# Reading an interface: substitutions in a minibinder against a Propioniciclava acetyltransferase

Target, a Propioniciclava acetyltransferase (possibly a single domain of it): MAGMTDLHEILGALRPYVRQGAYVVVTTQTPPDIVYHARIVEDEGTTLVLDQAIADEYHLTYEGVFGWITLEAHTSLQAVGITAAVSNALARVGLSCNVLAGYYHDHLLVPLDSVEEALGVLGGLGE

Starting design, a 63-residue minibinder: SEKEQLRKNLERNKESRERFKKNAERFAKEHPDEVTDYMKEVFKDFYEAYERAIKRLEELLAQ

In silico complex, binder last:
């Protein structure tokens, strides 16, 4: 029963944690042999999520710099409403959110310049 | 060019650092009870990350 009662309790127990460092999202037709944290193959090119420092050393251009927030609670990939609630809450304060669905955890990339606001918003969920 | 790409990254980081400072100051003013030791550590870590990135980008452009 992953219904509305479960959603409210899940949101109150997300336990957002900021991963140290700055991260970027790039796209490339010819992905270099570099360390990355996530990869998505698209028709237009390959998306890589990687450390900002690596992108700069390899002269990869990025549009923005992100902070990485991991939701420490184990979330179901099929849990109803978690992504929508998180994204909506951030949107209400004008923050974009890029969600990476891991096997064990959901991960959020938020603008690095707004990580403190994002943490505040996420910490208030489920109240 | 590769240098043009680095210049874009440098400009983006400088602009983002200034927004970060403004946003952090606003957050502390509007939410003083939420400025915990953890949040202070987050601010310090990310400000230093901006400074490291900007310094490194300037070094790469000087080569």
């Amino acid at each position: 029963m992953a219904g509305m009662t479960d959603l409210h309790e899940i949101l109150g127990a997300l336990r957002p944690y900021v991963r140290q460092g700055a991260y970027v999202v790039v796209t490339t037709q010819t992905p270099p042999d570099i360390v990355y944290h996530a990869r998505i193959v698209e028709d237009e090119g390959t998306t890589l999520v990687l450390d900002q420092a690596i992108a700069d050393e390899y002269h990869l251009t990025y549009e923005g710099v992100f902070g990485w927030i991991t939701l420490e609670a184990h979330t179901s990939l099929q849990a109803v409403g978690i992504t929508a609630a998180v994204s909506n809450a951030l949107a209400r304060v004008g923050l974009s959110c890029n969600v990476l669905a891991g096997y064990y955890h959901d991960h959020l990339l938020v603008p690095l310049d707004s990580v403190e606001e994002a943490l505040g918003v996420l910490g208030g969920l489920g109240e | 060019s590769e240098k043009e790409q680095l210049r874009k990254n440098l400009e983006r980081n400088k602009e983002s650092r200034e927004r970060f400072k403004k946003n952090a100051e606003r957050f502390a003013k509007e939410h003083p009870d939420e400025v915990t030791d953890y949040m202070k550590e987050v601010f310090k870590d990310f400000y230093e990350a901006y400074e490291r990135a900007i310094k490194r980008l300037e070094e790469l452009l000087a080569q």

The site on the target had a largely polar side, made of helical Gln52, Asp56 and Glu57 and the loop containing His59 to Glu63. Its other side combined nonpolar Val18, Leu112, Val115 and Leu119 with the loop residues Asp113 and Ser114 and the helical glutamates Glu116 and Glu117. The binder laid two helices across this surface, the first supplying most of the hydrogen bonds and the second much of the nonpolar contact.

Nothing here was assayed, so all structures and effects on binding are a model's predictions. Each variant was made from the running best and compared with it.

## 1. Leu60→Ile

With Leu60→Ile in the binder's second helix, predicted binding was much weaker, and the starting design remained the running best. The leucine had only grazed target Asp56 and Glu57, and the isoleucine brushed target His59 instead. Farther away, the backbone of binder Phe43 gained a hydrogen bond to target Glu116.

These contacts do not explain so large a drop. Isoleucine branches at the β-carbon and suits a helix less well than leucine, so the cost may have arisen within the binder.

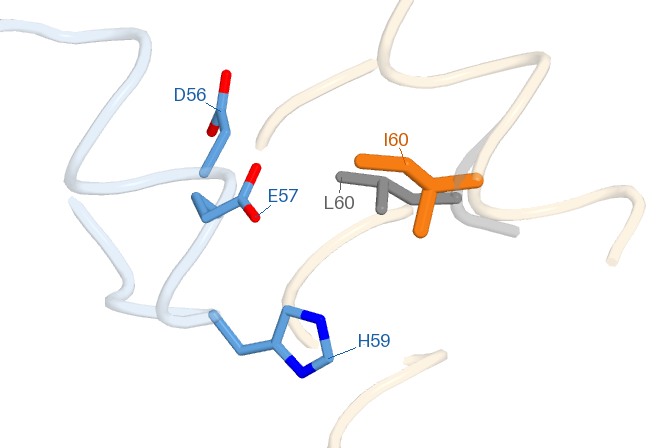
Leu60→Ile near target Asp56, Glu57 and His59, with the old side chain in gray, the new one in orange and target residues in blue. Each close-up shows one of several predicted models, with close polar atoms joined by dashes; the text goes by what most predictions agree on, which may be fewer bonds.

## 2. Phe46→Val

Phe46→Val, midway along the second helix, raised predicted affinity and became the running best. The phenylalanine had rested against target Val18, Leu112 and Val115, whereas the valine reached only Leu112. The backbone of binder Ala24 gained a hydrogen bond to target Glu116. Meanwhile, binder Asn9 lost its bond to the backbone of target Leu60, and binder Arg12 drew away from target Tyr62.

Perhaps the ring was too bulky for this patch, and a smaller nonpolar group let the helices settle differently. A longer list of contacts need not mean a better fit.

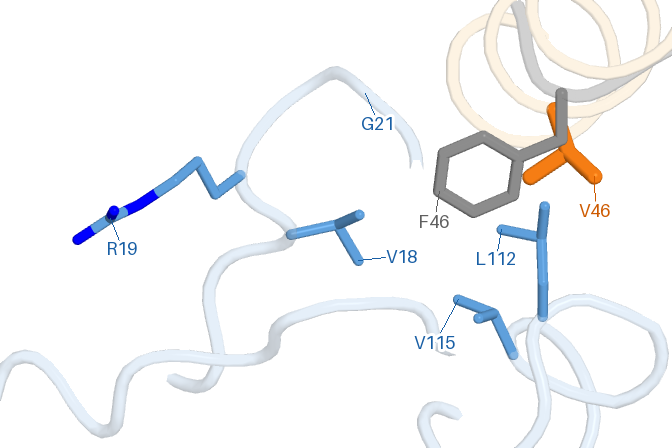
Phe46→Val with target Val18, Leu112 and Val115.

## 3. Asn23→Tyr

Predicted affinity fell sharply with Asn23→Tyr in the first helix, so the running best kept asparagine. That residue had hydrogen-bonded to target Ser114 and to the backbone of target Asp113. With tyrosine, the binder could not be placed reliably, leaving no new contacts to interpret. A long aromatic side chain probably could not reproduce the close approach of a small amide to this loop.

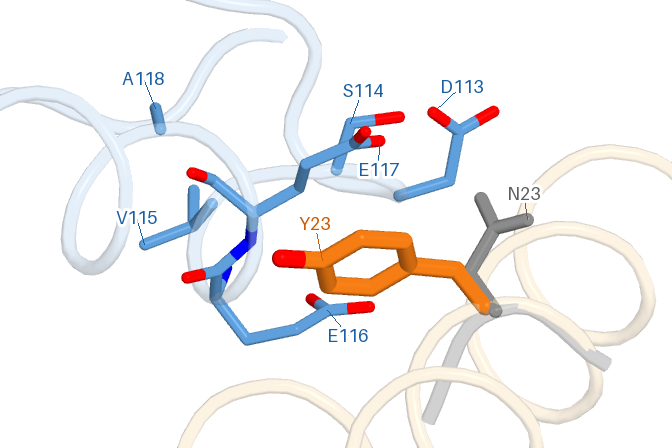
Asn23→Tyr, overlaid on the earlier design's pose, beside target Asp113, Ser114 and Glu116.

## 4. Asn23→Asp

Asn23→Asp also gave far weaker predicted binding and was dropped. The position of the binder was again uncertain. Aspartate is nearly the same size as asparagine, but it cannot donate a hydrogen bond to a backbone carbonyl, and it brings negative charge close to target Asp113 and Glu116. Together with the tyrosine result, this suggested that both compact shape and neutral amide chemistry mattered here.

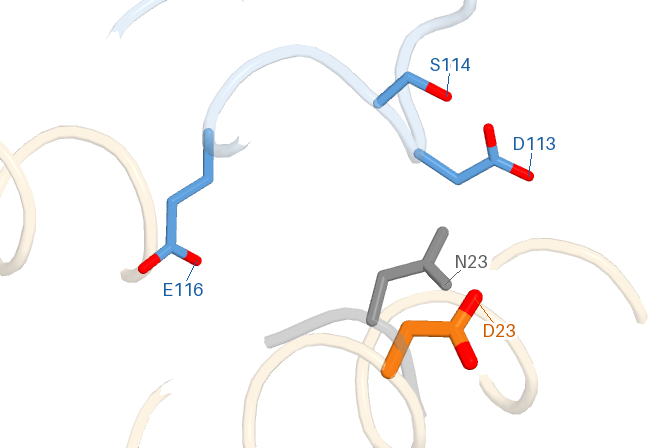
Asn23→Asp beside target Asp113, Ser114 and Glu116.

## 5. Ala53→Val

The Ala53→Val variant, altered in the second helix, had much lower predicted affinity and was not kept. Alanine had made only glancing contact with target Gln52, while valine pressed against it, and binder Ala49 came up against target Gly21. However, binder Asn13 lost its hydrogen bond to target Tyr62, and binder Gln5 lost contact with target Thr61. The added bulk may have wedged the binder into a position less suited to the first helix's polar contacts.

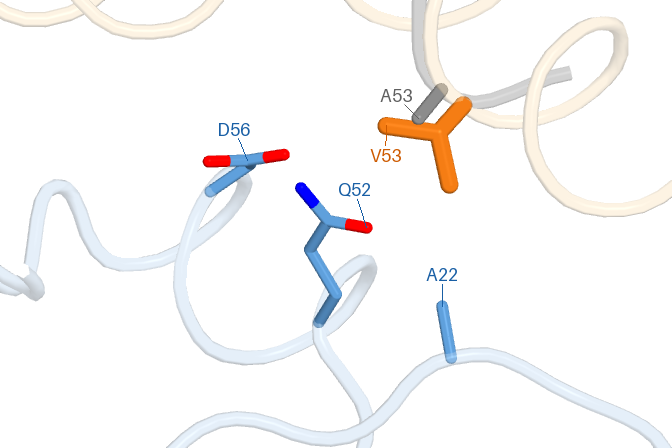
Ala53→Val near target Ala22, Gln52 and Asp56.

## 6. Tyr38→Phe

Tyr38→Phe, near the start of the second helix, greatly weakened predicted binding, and tyrosine stayed. It had formed a hydrogen bond to the backbone of target Val18, which lies in a strand. The phenylalanine variant yielded no trustworthy arrangement of the complex. Since the substitution removed only the hydroxyl, that bond was probably an important anchor.

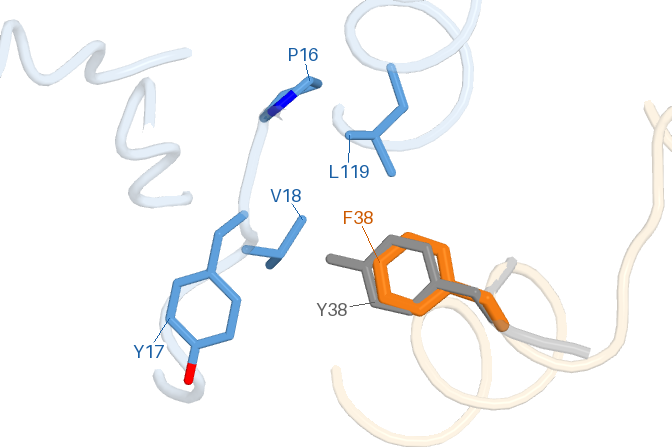
Tyr38→Phe with target Tyr17, Val18 and Leu119.

## 7. Asn9→Asp

For Asn9→Asp in the first helix, predicted affinity was far lower, leaving the running best unchanged. The asparagine had hydrogen-bonded to target Asp56 and lain against target Tyr62. With aspartate, the model could not settle on how the binder sat. The likely problem was that a hydrogen-bond donor had been replaced by a carboxylate facing another carboxylate.

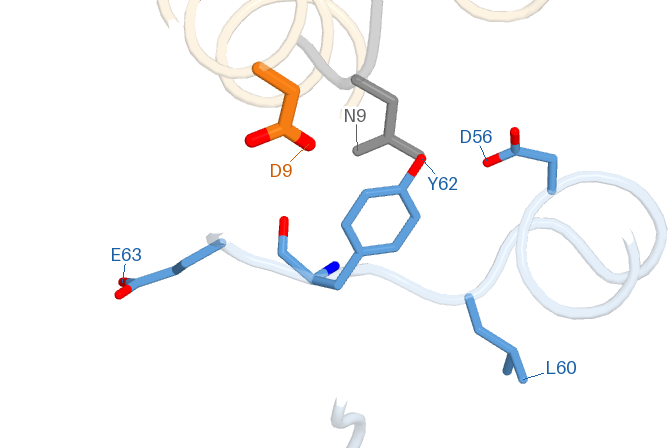
Asn9→Asp among target Asp56, Leu60 and Tyr62.

## 8. Asn9→Lys

Asn9→Lys was likewise predicted to bind much more weakly and was discarded. Lysine could in principle form a salt bridge with target Asp56, but no dependable binding geometry emerged. Charge alone therefore could not account for the preference at this position. The long side chain may have been unable to fit where the short amide sat, between target Asp56 and Tyr62.

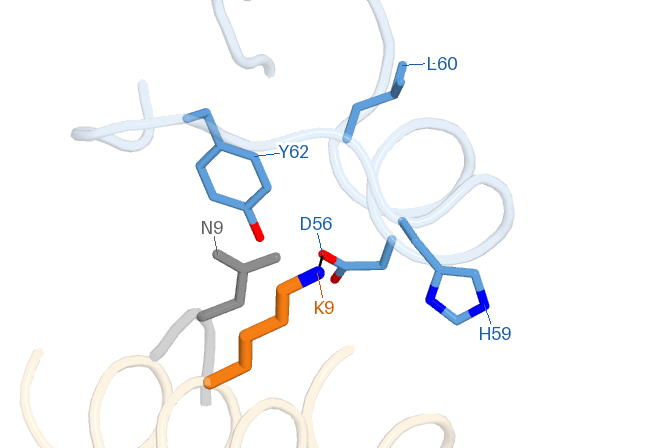
Asn9→Lys among target Asp56, His59, Leu60 and Tyr62.

## 9. Asn9→Phe

A steep fall in predicted affinity followed Asn9→Phe, so asparagine was retained. Here too the modelled placement was unreliable. A phenyl ring might have stacked with target Tyr62, but it needs more room and offers target Asp56 no hydrogen bond, and either drawback could have outweighed such stacking.

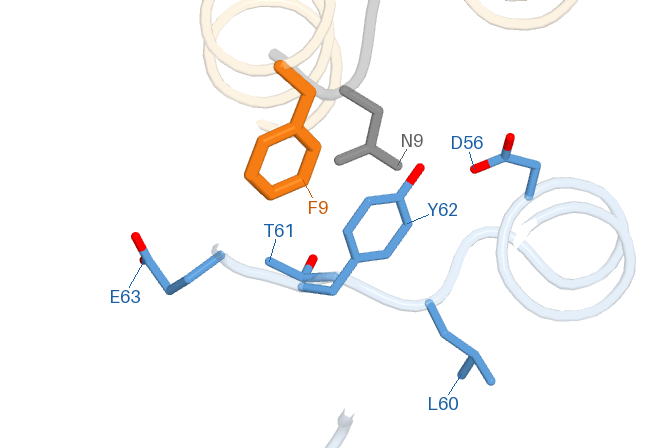
Asn9→Phe near target Asp56, Thr61 and Tyr62.

## 10. Met39→Trp

Met39→Trp in the second helix lowered predicted affinity and was not carried forward. Methionine had lain against target Glu116 and Leu119. Tryptophan gave up Leu119, staying against Glu116 and hydrogen-bonding to both its side chain and its backbone.

The neighbors rearranged as well. Binder Phe20 and Val42 came into contact with target Glu116, binder Phe27 traded that residue for target Gly120, and binder Ala24 lost its backbone bond to Glu116. The rigid indole apparently disturbed more than its new bonds repaid, whereas flexible methionine could follow the target helix.

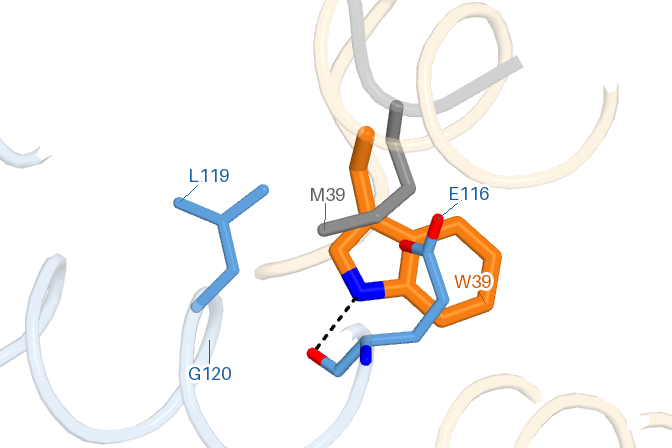
Met39→Trp against target Glu116, Leu119 and Gly120.

## 11. Tyr38→Asp

Predicted binding was far weaker with Tyr38→Asp, which was set aside. No credible pose was found to compare with the tyrosine's bond to the backbone of target Val18. Aspartate is polar, but it is much shorter, lacks a donor and would put charge near a nonpolar surface. Read alongside the phenylalanine variant, this suggested that the position needed a hydroxyl held out at the length of a ring.

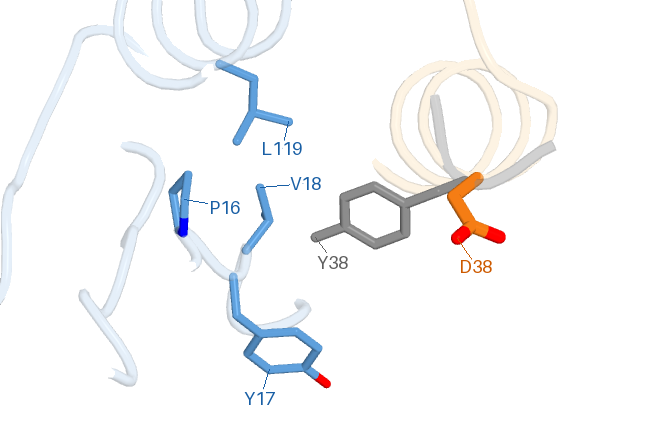
Tyr38→Asp, overlaid on the earlier design's pose, with target Tyr17, Val18 and Leu119.

## 12. Glu2→Lys

Glu2→Lys, at the start of the first helix, strengthened predicted binding and joined Val46 in the new running best. The glutamate had both touched and hydrogen-bonded to target His59, and lysine kept the contact without the bond. Binder Asn9 recovered its hydrogen bond to the backbone of target Leu60, and binder Arg12 returned to target Tyr62, while binder Gln5 lost its bond and contact with target Thr61.

The benefit may have come from this reseating along the loop. Swapping a negative charge for a positive one could also have suited such an acidic site, although the lysine made no salt bridge.

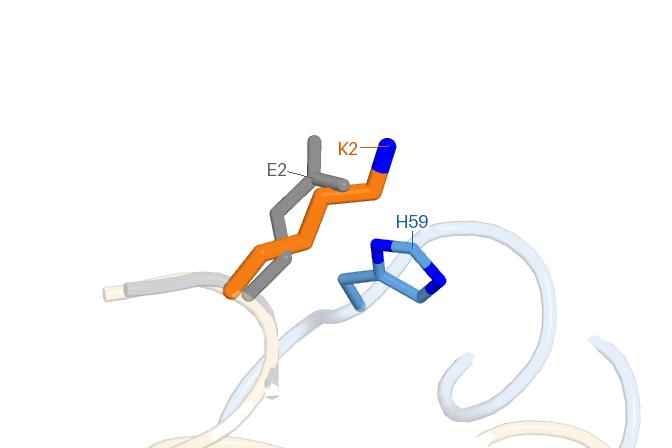
Glu2→Lys beside target His59.

## 13. Asn9→Glu

On this new background, Asn9→Glu made predicted affinity much lower and was rejected. The asparagine had been bonding to target Asp56 and the backbone of target Leu60 while resting on target Tyr62. With glutamate, the binder's placement was too uncertain to read. Acidic, basic and aromatic replacements had now all fared poorly, consistent with a tight polar niche suited to a small neutral donor.

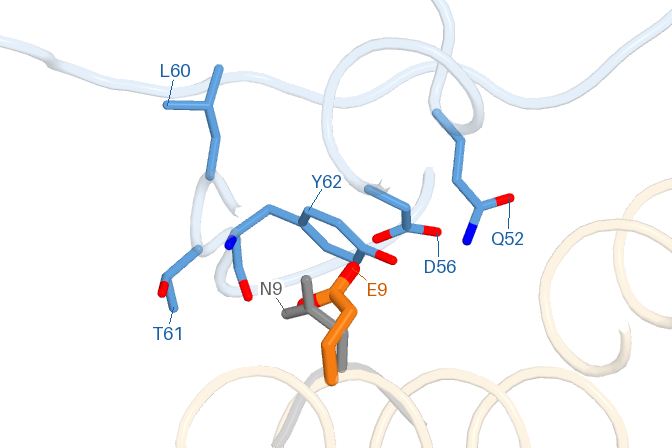
Asn9→Glu, overlaid on the earlier design's pose, near target Asp56, Leu60 and Tyr62.

## 14. Phe43→Ile

Predicted affinity was higher with Phe43→Ile in the second helix, and this variant took over as the running best. Both side chains lay against target Glu116, so the contacts do not explain the gain. A smaller aliphatic group may simply have fitted more comfortably beside the glutamate.

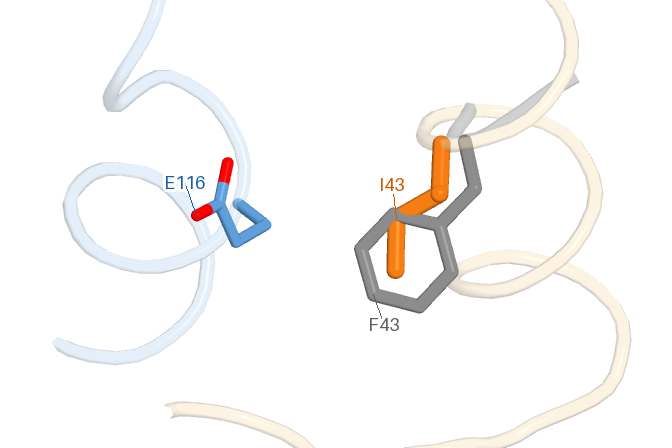
Phe43→Ile beside target Glu116.

## 15. Phe20→His

The first-helix substitution Phe20→His gave weaker predicted binding, so phenylalanine remained. Histidine preserved the contact with target Asp113 and added a hydrogen bond to target Glu116, but the backbone of binder Ala24 lost its own bond to that glutamate. As with Trp39, a new partner for Glu116 seemed to displace an existing one. The more polar ring may also have packed less well within the binder.

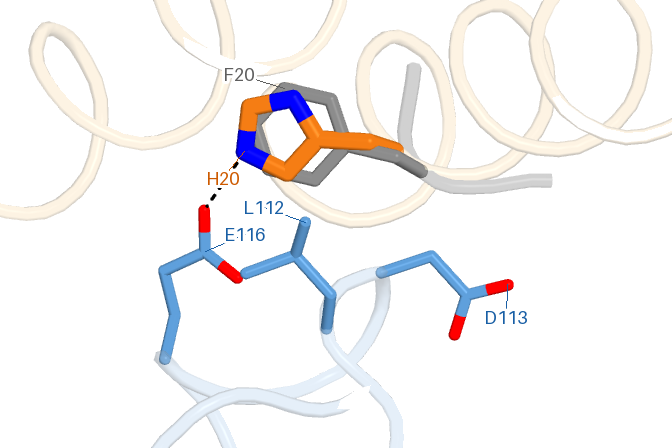
Phe20→His with target Leu112, Asp113 and Glu116.

## 16. Ser16→Gly

Ser16→Gly in the first helix left predicted binding essentially unchanged, and the running best kept serine. Either residue only skimmed target Asp113, suggesting that the serine hydroxyl contributed little to the interface.

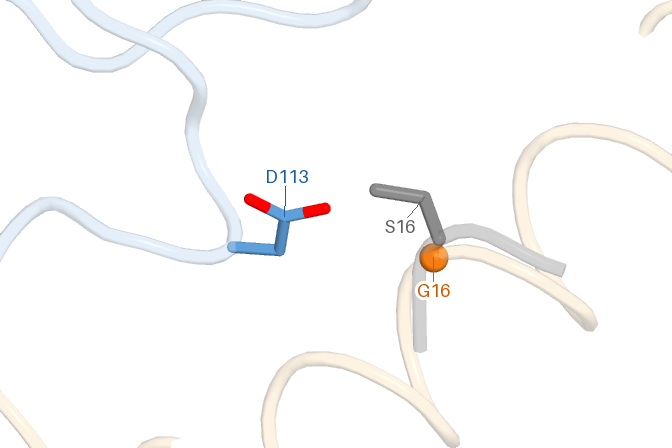
Ser16→Gly near target Asp113.

## The resulting design

The best design overall carried Glu2→Lys/Phe43→Ile/Phe46→Val. Its predicted binding was far stronger than that of the starting design, and its interface was modelled with confidence.

Final sequence: SKKEQLRKNLERNKESRERFKKNAERFAKEHPDEVTDYMKEVIKDVYEAYERAIKRLEELLAQ

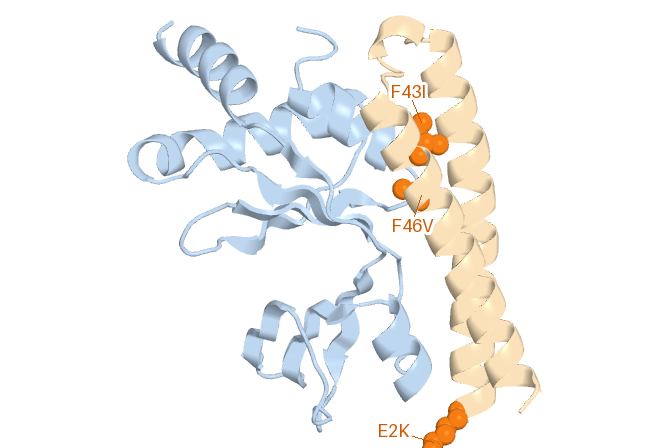
The whole final complex, with the target in pale blue, the binder in pale orange and the side chains that differ from the start as orange spheres.

## What this target wants from a binder

The predictions favored precisely sized, neutral hydrogen-bonding groups at the binder's apparent anchors. These were Asn9 against target Asp56 and the Leu60 backbone, Asn23 against target Ser114 and the Asp113 backbone, and Tyr38 against the target Val18 backbone. Every replacement tried at these positions, however conservative, was predicted to be very costly.

Around them, binder Arg12, Arg19 and Arg56 formed salt bridges with target Glu63, Asp113 and Glu57, respectively. Binder Asn13 bonded to target Gln52 and Tyr62, and binder Tyr50 to the target Asp113 backbone. These residues were never varied, so their individual worth remained untested. At binder position 2, lysine was favored over glutamate.

For nonpolar contact, the predictions preferred modest aliphatic side chains on the second helix: Met39 by target Leu119, Ile43 by Glu116 and Val46 by Leu112. They also favored keeping binder Phe20, Ala53 and Leu60. They argued against acids at the anchors, extra bulk at positions 39 and 53, and new hydrogen bonds to target Glu116 that came at the expense of existing contacts.